# Side-chain substitutions in a minibinder against a Nif11-like protein

The target was a Nif11-like leader peptide family natural product from Polyangium, or possibly one domain of it.

Target sequence: MSKKSVEELIGRALTDVEFRKKLLAAPEATLTAEGYEAGPEVIEAIKSANPDEVNAMAQGLESQMAQRKAAS

Starting binder sequence: SRILEEAIERVAKVVEDNLGPEAGGVLYDLFSFAAALVNGKPEKADKLIILILKSYIYGHFPVPEELIKKIEEAAKKIMKEAIEEDKALN

Modelled complex:
């Protein structure tokens, strides 16, 4: 079975609100269920993250991406 | 942290210069999100940024190993300087 990449994990956590919520609430269980292989540095970052700050950053980045798409 | 934001901009610029503006933009967004995961702490962001960078390049570009190493070494230098600058302020 192929493993999903760290880049794909971070990108999905950025754009998929429901995945992000599950990931922040139960990092190791979510990674296992979804087939991601993540090292201890990634797991520790997710476990120690502030959900409010992470959500705010994700919303800001998605807003910028939506503005770029609408303008094109 | 302003130090980390500037470092991320510099790493994304290295990616843009070597792999094009689409790659630079994608990685800028991913690096910015990763910085939020580590509460803006440069020494923790360093490892995550390098992992994301390598994961992206290997997954998307059939580029020579020498180019991958060039980009990785430049990113490591930028992040090392950011960590040192942050420590100098504390």
């Amino acid at each position: 079975m192929s493993k999903k990449s760290v880049e794909e994990l971070i990108g999905r956590a950025l754009t998929d609100v429901e995945f992000r919520k599950k990931l922040l609430a139960a990092p190791e269980a979510t990674l296992t269920a979804e087939g991601y292989e993540a090292g201890p540095e990634v797991i520790e970052a997710i476990k120690s993250a502030n959900p409010d700050e992470v959500n705010a950053m994700a919303q800001g980045l998605e807003s910028q991406m939506a503005q770029r798409k609408a303008a094109s | 942290s302003r130090i980390l934001e500037e470092a991320i901009e510099r790493v994304a610029k290295v990616v843009e210069d070597n792999l094009g503006p689409e790659a630079g933009g994608v990685l800028y967004d991913l690096f910015s999100f990763a910085a939020a995961l580590v509460n803006g702490k440069p020494e923790k962001a360093d490892k995550l940024i390098i992992l994301i960078l390598k994961s992206y390049i290997y997954g998307h570009f059939p580029v020579p190993e020498e180019l991958i190493k060039k980009i990785e070494e430049a990113a490591k230098k930028i992040m090392k300087e950011a960590i040192e600058e942050d420590k100098a302020l504390n």

All structures and binding effects described here were inferred by computation, and none was measured.

## Binder helices 2 and 3

The first mutant changed binder aspartate 29 to glutamate and proline 42 to leucine. Asp29, in helix 2, had formed a salt bridge with target Arg68, while Pro42, in helix 3, had no persistent contact. The pair was predicted to improve binding and was carried forward. Glu29 kept the bridge and also packed against target Leu61 and Met65, and binder Val38 met target Ala45. Glutamate's extra methylene plausibly supplied useful reach, although Leu42, still without a steady contact, may have acted indirectly.

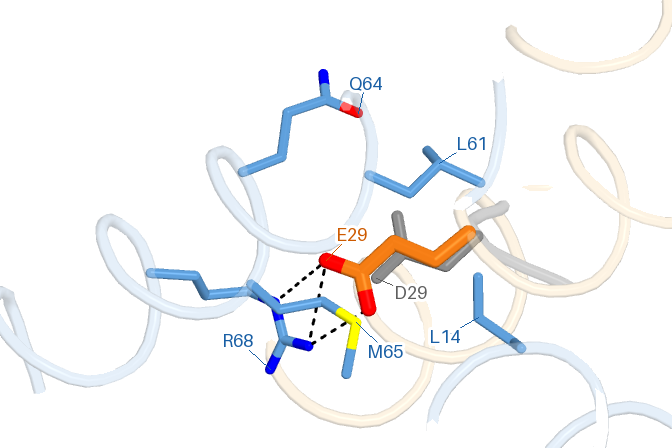
Aspartate 29 to glutamate, with the old side chain gray, the new one orange, and target residues including Leu61, Met65 and Arg68 blue. Only one of the repeated predictions is pictured each time, with dashes for its possible hydrogen bonds; the description keeps to bonds found in a majority of the models.

Next came binder valine 38 to isoleucine and leucine 48 to phenylalanine. Val38 had rested on target Ala45, and Leu48 on target Glu41 and Val42. This mutant was predicted to bind far worse than the best design so far and was dropped. Ile38 only grazed Ala45, which Phe48 now contacted along with Val42. The enlarged side chains may have crowded the same patch.

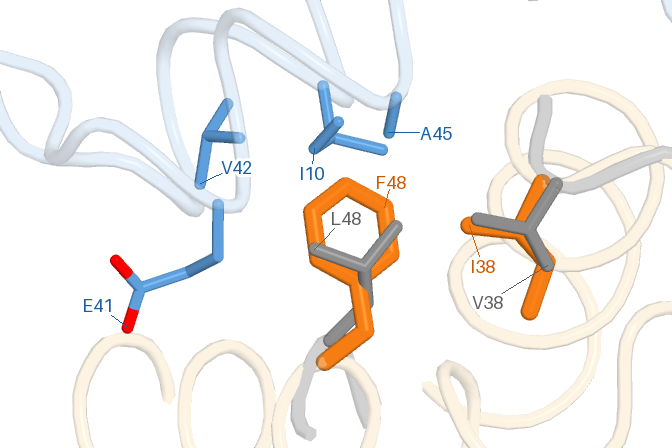
Leucine 48 to phenylalanine and valine 38 to isoleucine, beside target Glu41, Val42 and Ala45.

In binder helix 3, serine 55 to glutamate was paired with glycine 59 to glutamate. Ser55 had hydrogen-bonded to target Ser5 and the backbone of Glu7; Gly59 had no regular partner. The substitutions were expected to hurt and were not kept. Glu55 bonded to the target backbone at Val6 and Glu7, while Glu59 bonded to Ser5 but lay near the negative Glu7. That repulsion, with lost packing on target Glu41 and Ala45, may have outweighed the new bonds.

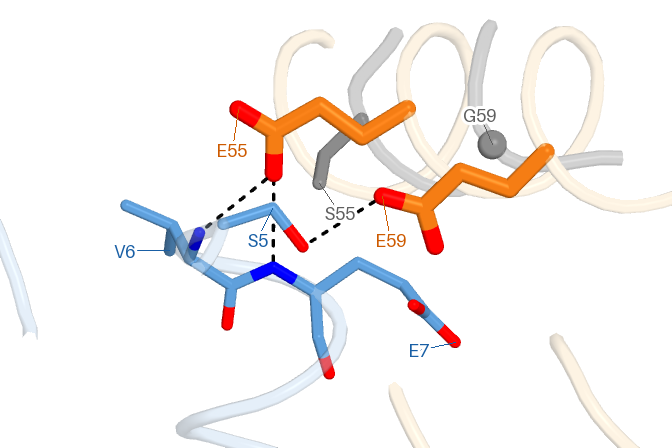
Serine 55 to glutamate and glycine 59 to glutamate, with target Ser5, Val6 and Glu7.

Glycine 59 to glutamate was then combined with alanine 36 to serine, at a binder position lying against target Met57. The mutant was expected to reduce affinity sharply and was discarded. Ser36 still met Met57, Glu59 merely brushed target Ser5, and binder His60 gained a hydrogen bond to target Glu7, while the Ala45 contact disappeared. These modest shifts did not explain so large a drop, though the recurrence of Glu59 made it a suspect.

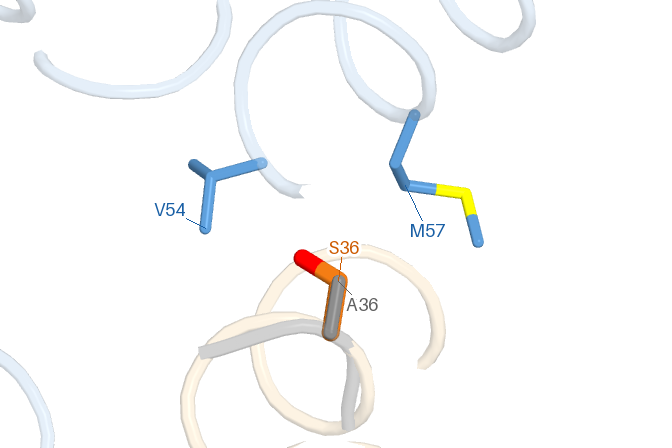
Alanine 36 to serine, next to target Val54 and Met57.

## The surfaces around target Arg68 and Glu7

Another mutant changed binder glutamate 29 to tyrosine and tyrosine 56 to arginine. Glu29 had engaged target Leu61, Met65 and Arg68, and Tyr56 had lain against target Glu7. The combination was predicted to impair binding severely and was rejected. No reliable binding arrangement emerged, so new contacts could not be assigned. Removing a salt bridge and an aromatic contact together may have loosened both helices' hold.

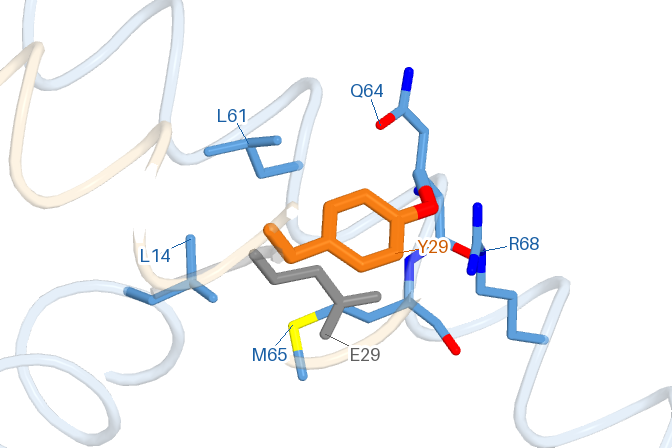
Glutamate 29 to tyrosine, with target Leu61, Met65 and Arg68.

Binder helix 2 then received glycine 25 to glutamine, leucine 30 to histidine and phenylalanine 33 to leucine. On the target, Gly25 had skimmed Arg68, Leu30 had touched Glu7 and Ile10, and Phe33 had sat among Ala13, Leu14, Arg20, Val54 and Ala58. Predicted to bind worse, the mutant was set aside. Gln25 found no lasting partner, His30 hydrogen-bonded to target Glu7 and Gly11, and Leu33 exchanged Arg20 and Val54 for target Ile10 and Met57. Leucine perhaps filled this largely nonpolar pocket less fully than the ring had.

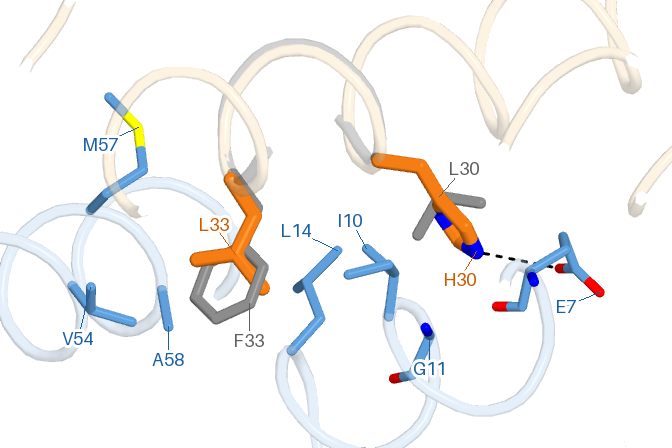
Phenylalanine 33 to leucine and leucine 30 to histidine, among target Glu7, Ile10, Gly11, Leu14 and Met57.

Binder glutamate 29 to lysine came with serine 55 to aspartate, altering the partners of target Arg68 and of target Ser5 and Glu7. This was expected to reduce affinity, and the best design so far stood. Lys29 touched target Met65 but placed a positive charge near Arg68, while Asp55 bonded to the backbone of target Val6 and packed against Glu7. Turning an attraction into a repulsion was a likely cost.

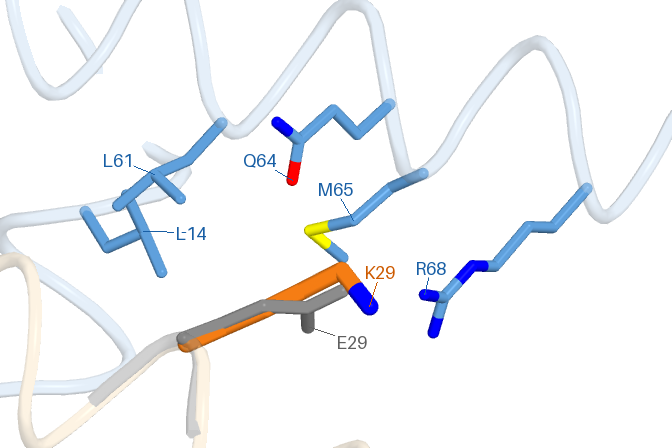
Glutamate 29 to lysine, near target Met65 and Arg68.

The next mutant combined binder glutamate 29 to arginine, leucine 37 to valine and leucine 48 to asparagine. Glu29 had paired with target Arg68, Leu37 had covered target Val54, and Leu48 had met target Glu41 and Val42. It was predicted to bind much worse and was not retained. Its placement on the target was uncertain. Charge reversal and the shortening of nonpolar side chains could each have contributed.

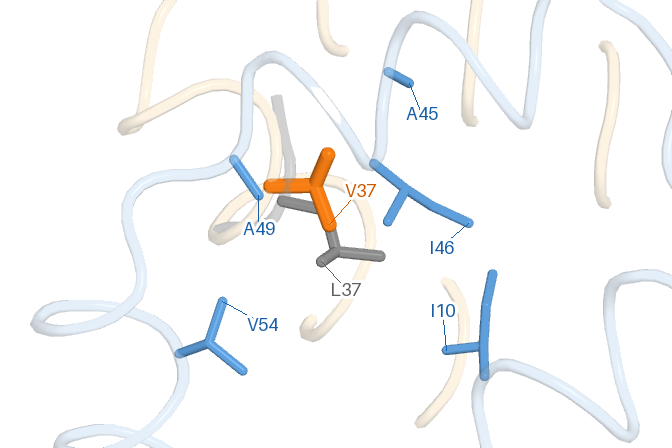
Leucine 37 to valine, with target Ile10, Ala45, Ala49 and Val54.

Binder glutamate 29 to lysine returned alongside tyrosine 56 to arginine, replacing the acid at target Arg68 and the ring against target Glu7. The pair was expected to hurt greatly and was abandoned, with no dependable model of the complex. Because Lys29 had been less damaging when paired with Asp55, and both Arg56 mutants lacked a clear placement, the tyrosine probably mattered. An opposite charge near Glu7 was apparently no replacement for its packing.

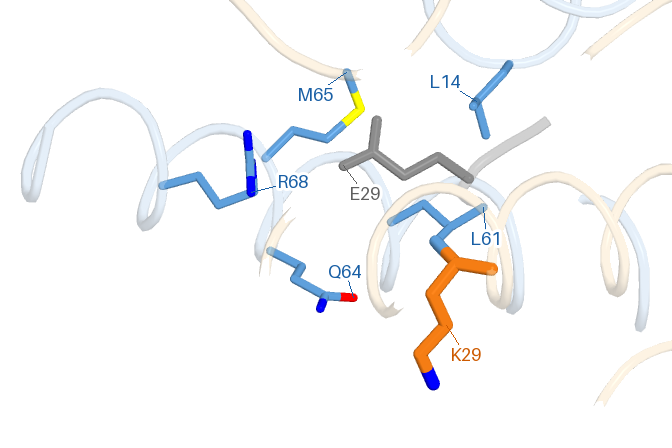
Glutamate 29 to lysine, shown with target Leu61, Gln64, Met65 and Arg68.

Glutamate 29 to alanine and leucine 48 to lysine followed, at the binder positions facing target Arg68 and the target Glu41–Val42 patch. They were predicted to impair binding strongly, and neither was kept. The binder had no well-defined position. Alanine could not form a salt bridge, and lysine, though opposite in charge to Glu41, may have been poorly suited to the nonpolar Val42.

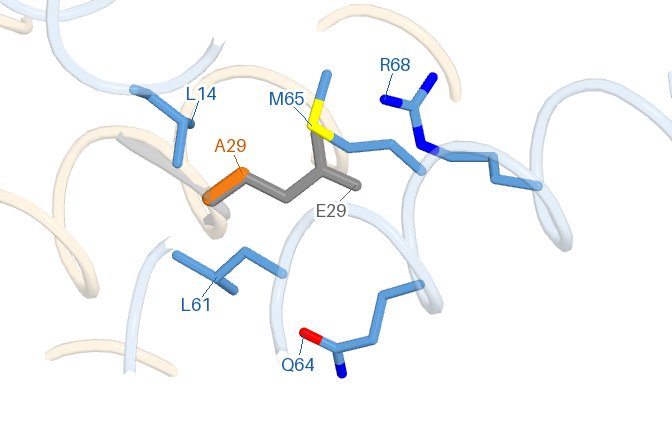
Glutamate 29 to alanine, overlaid on the earlier design's pose near target Leu61, Met65 and Arg68.

Binder glutamate 29 to proline was tried with serine 55 to glutamine, again changing the partners of target Arg68 and of target Ser5 and Glu7. The mutant was predicted to bind worse and was passed over. Pro29 retained packing against target Leu61 and Met65 without the salt bridge, and Gln55 bonded to the target backbone at Val6 and Glu7. Binder Lys47 gained a bridge to target Glu41, but losing Arg68, together with proline's tendency to disrupt helices, may have counted for more.

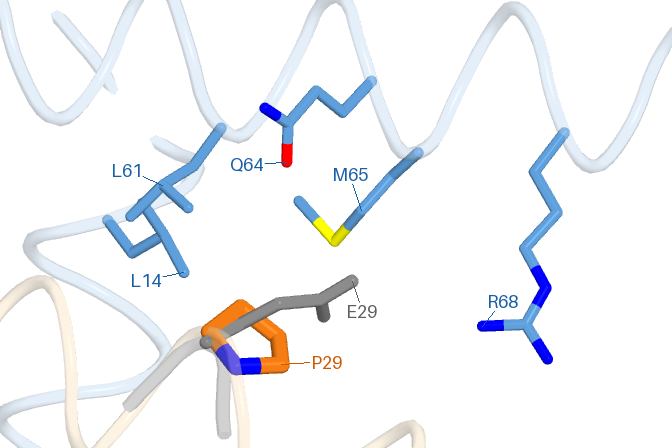
Glutamate 29 to proline, beside target Leu61, Met65 and Arg68.

## The pocket around binder position 33

A further mutant changed binder tyrosine 28 to aspartate, glutamate 29 to alanine and phenylalanine 33 to leucine. Tyr28 had only brushed target Gln64, whereas Glu29 had held target Arg68 and Phe33 had occupied the pocket between target Leu14 and Val54. The set was expected to reduce affinity greatly and was dropped. No trustworthy complex was obtained, possibly because the salt bridge and the pocket's aromatic ring went together.

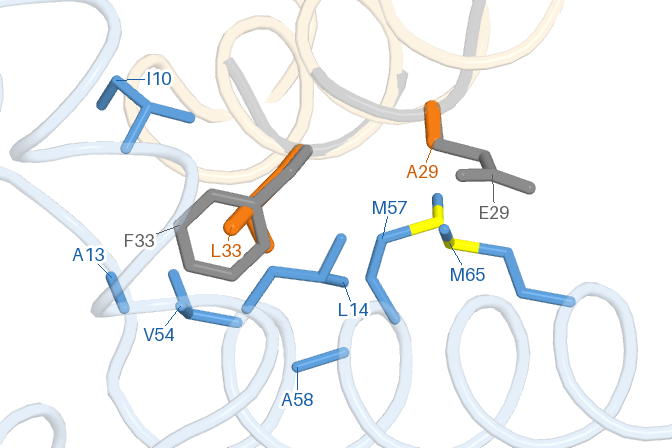
Phenylalanine 33 to leucine and glutamate 29 to alanine, with target Ala13, Leu14, Val54 and Met65.

Phenylalanine 33 to leucine was also joined by leucine 37 to valine and leucine 48 to phenylalanine. Binder Phe33 and Leu37 had shared target Val54, while Leu48 had touched target Glu41 and Val42. This mutant was predicted to bind far worse, could not be placed reliably, and was rejected. Every replacement was hydrophobic, which suggested that shape mattered here as well as nonpolar character.

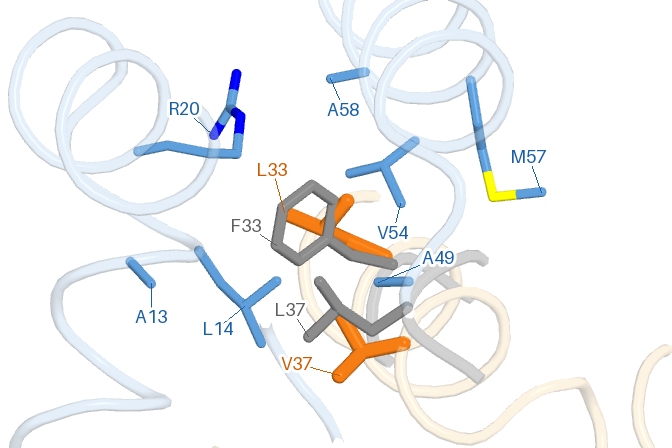
Phenylalanine 33 to leucine and leucine 37 to valine, among target Leu14, Arg20, Ala49 and Val54.

Then came binder serine 32 to histidine, phenylalanine 33 to tryptophan and lysine 47 to asparagine. The old residues had contacted target Leu61, the pocket and target Glu41, respectively. The substitutions were expected to hurt badly and were not adopted. With no settled arrangement to inspect, an oversized tryptophan was only one possible explanation.

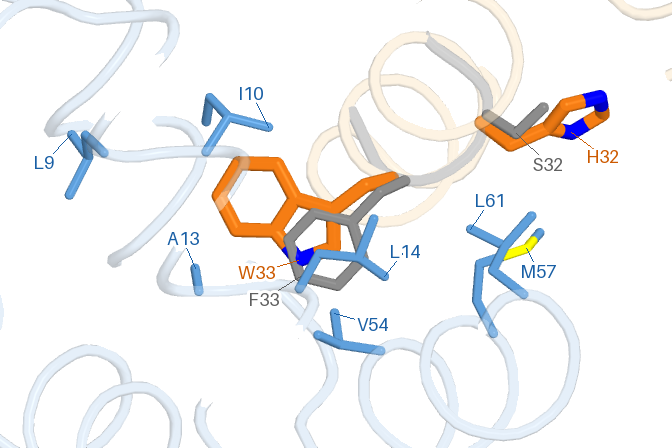
Phenylalanine 33 to tryptophan and serine 32 to histidine, superimposed on the earlier design's pose with target Ile10, Leu14, Val54 and Leu61.

## Target Val6 to Ile10 and the interface margins

The following mutant carried binder leucine 30 to lysine, alanine 36 to serine and serine 55 to glutamate. On the target, Leu30 had touched Glu7 and Ile10, Ala36 had touched Met57, and Ser55 had bonded to Ser5 and Glu7. It was expected to enhance affinity and became the best design so far. Lys30 formed a salt bridge with Glu7 while packing against target Ile10 and Gly11, Ser36 added target Val54, and Glu55 bonded to the target backbone at Val6 and Glu7.

Elsewhere, binder Leu51 and Ile52 gained contacts with Val6 and Glu7, and binder Lys47 bridged to target Glu41, while packing on target Val42 and Ala45 receded. Ser36 and Glu55 had each appeared in poorer mutants, but always with Glu59. Lysine's long hydrocarbon stem and charged tip plausibly suited the mixed Ile10–Glu7 surface, although its contribution was not isolated.

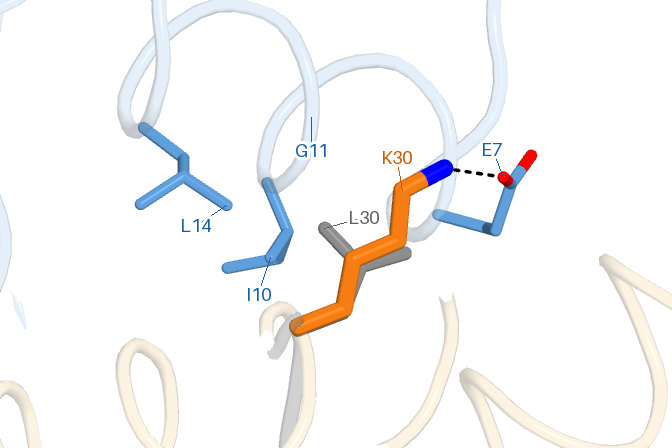
Leucine 30 to lysine, beside target Glu7, Ile10, Gly11 and Leu14.

Aspartate 46 to glutamate and tyrosine 58 to arginine altered binder helix 3 positions that had no sustained contact with the target. They were predicted to improve binding, and both were carried forward. Neither new residue engaged the target steadily; binder Glu55 gained packing against target Glu7, and binder Lys47 lost its bridge to target Glu41. The contacts did not explain the gain, which may have arisen within the binder itself.

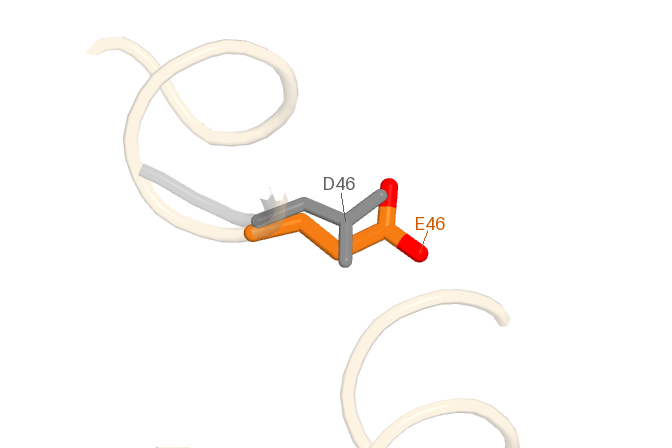
Aspartate 46 to glutamate, with no target residue near enough to be drawn.

On that background came binder phenylalanine 33 to methionine, asparagine 39 to valine and leucine 48 to tryptophan. Phe33 had filled the pocket, the loop residue Asn39 had skimmed target Ser48, Ala49, Asn50 and Glu53, and Leu48 by now had only grazed target Val6 and Val42. The mutant was predicted to impair binding severely and was discarded. No clear binding mode emerged. Losing the rigid ring at 33 or adding bulk at 48 could have been responsible.

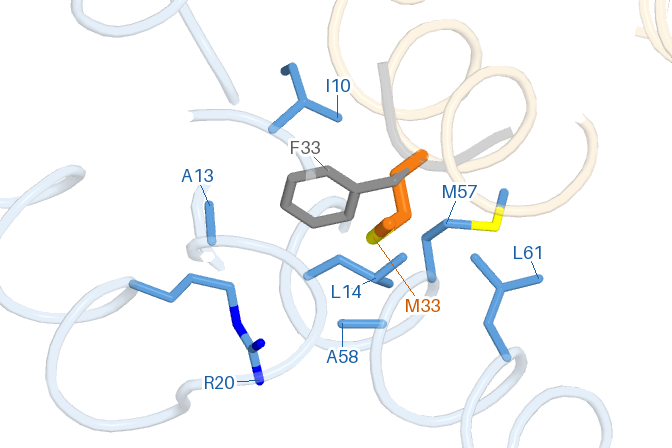
Phenylalanine 33 to methionine, laid over the earlier design's pose with target Ile10, Ala13, Leu14, Arg20 and Ala58.

Binder lysine 30 to glutamate was paired with serine 32 to isoleucine. Lys30 had bridged to target Glu7 and touched Ile10, and Ser32 had rested on target Leu61. Predicted binding was about unchanged, so the best design so far was retained. Glu30 packed against Glu7 and Ile10 despite facing a like charge, and Ile32 reached target Met57 as well as Leu61. Either the added packing offset the repulsion, or the Lys30 salt bridge had contributed little.

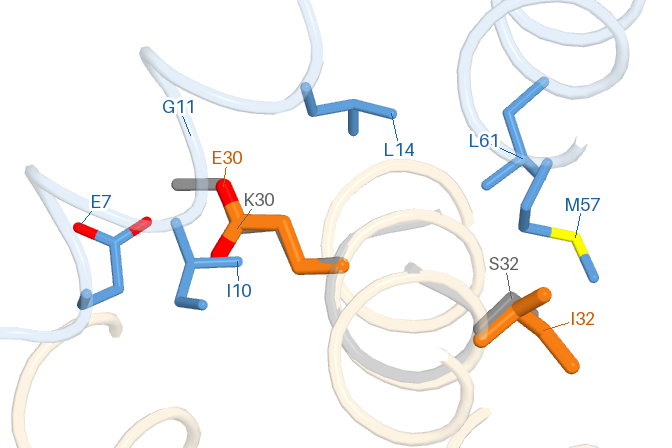
Lysine 30 to glutamate and serine 32 to isoleucine, with target Glu7, Ile10, Met57 and Leu61.

## The whole interface

The best design overall was predicted to bind far better than the start, with a confidently modelled interface. Its new residues were Glu29, Lys30, Ser36, Leu42, Glu46, Glu55 and Arg58.

Final binder sequence: SRILEEAIERVAKVVEDNLGPEAGGVLYEKFSFAASLVNGKLEKAEKLIILILKEYIRGHFPVPEELIKKIEEAAKKIMKEAIEEDKALN

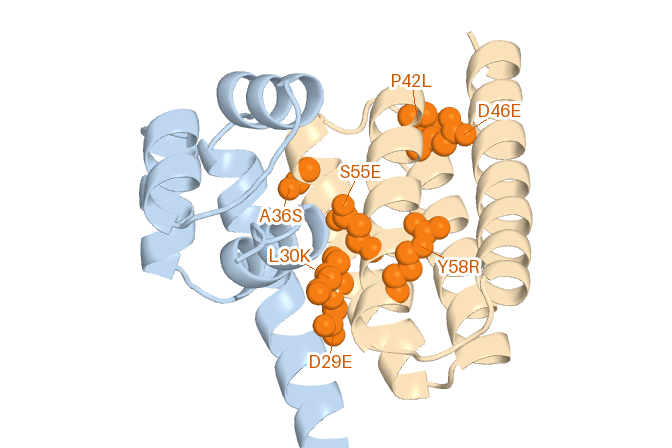
The final complex, with the target pale blue, the binder pale orange, and side chains that differ from the start as orange spheres.

The predictions favored a nonpolar center, with binder Phe33 in the pocket formed by target Ile10, Ala13, Leu14, Arg20, Val54 and Ala58, and binder Leu37 against Val54. Along helix 2, they favored glutamate at 29 to reach target Arg68 and accepted a small residue at 36. Position 30 kept packing on Ile10 with varied side chains, and its charge preference remained unresolved. In helix 3, binder Leu51, Ile52 and Tyr56 covered target Val6, Glu7 and Ile10, while a hydrogen-bonding residue at 55 engaged the target backbone.

The predictions disfavored mutants that removed the binder's acid at 29, replaced Phe33, put aromatic or polar residues at 48, exchanged Tyr56 for arginine, or introduced glutamate at 59. Since substitutions always came in groups, these were recurring patterns rather than isolated effects.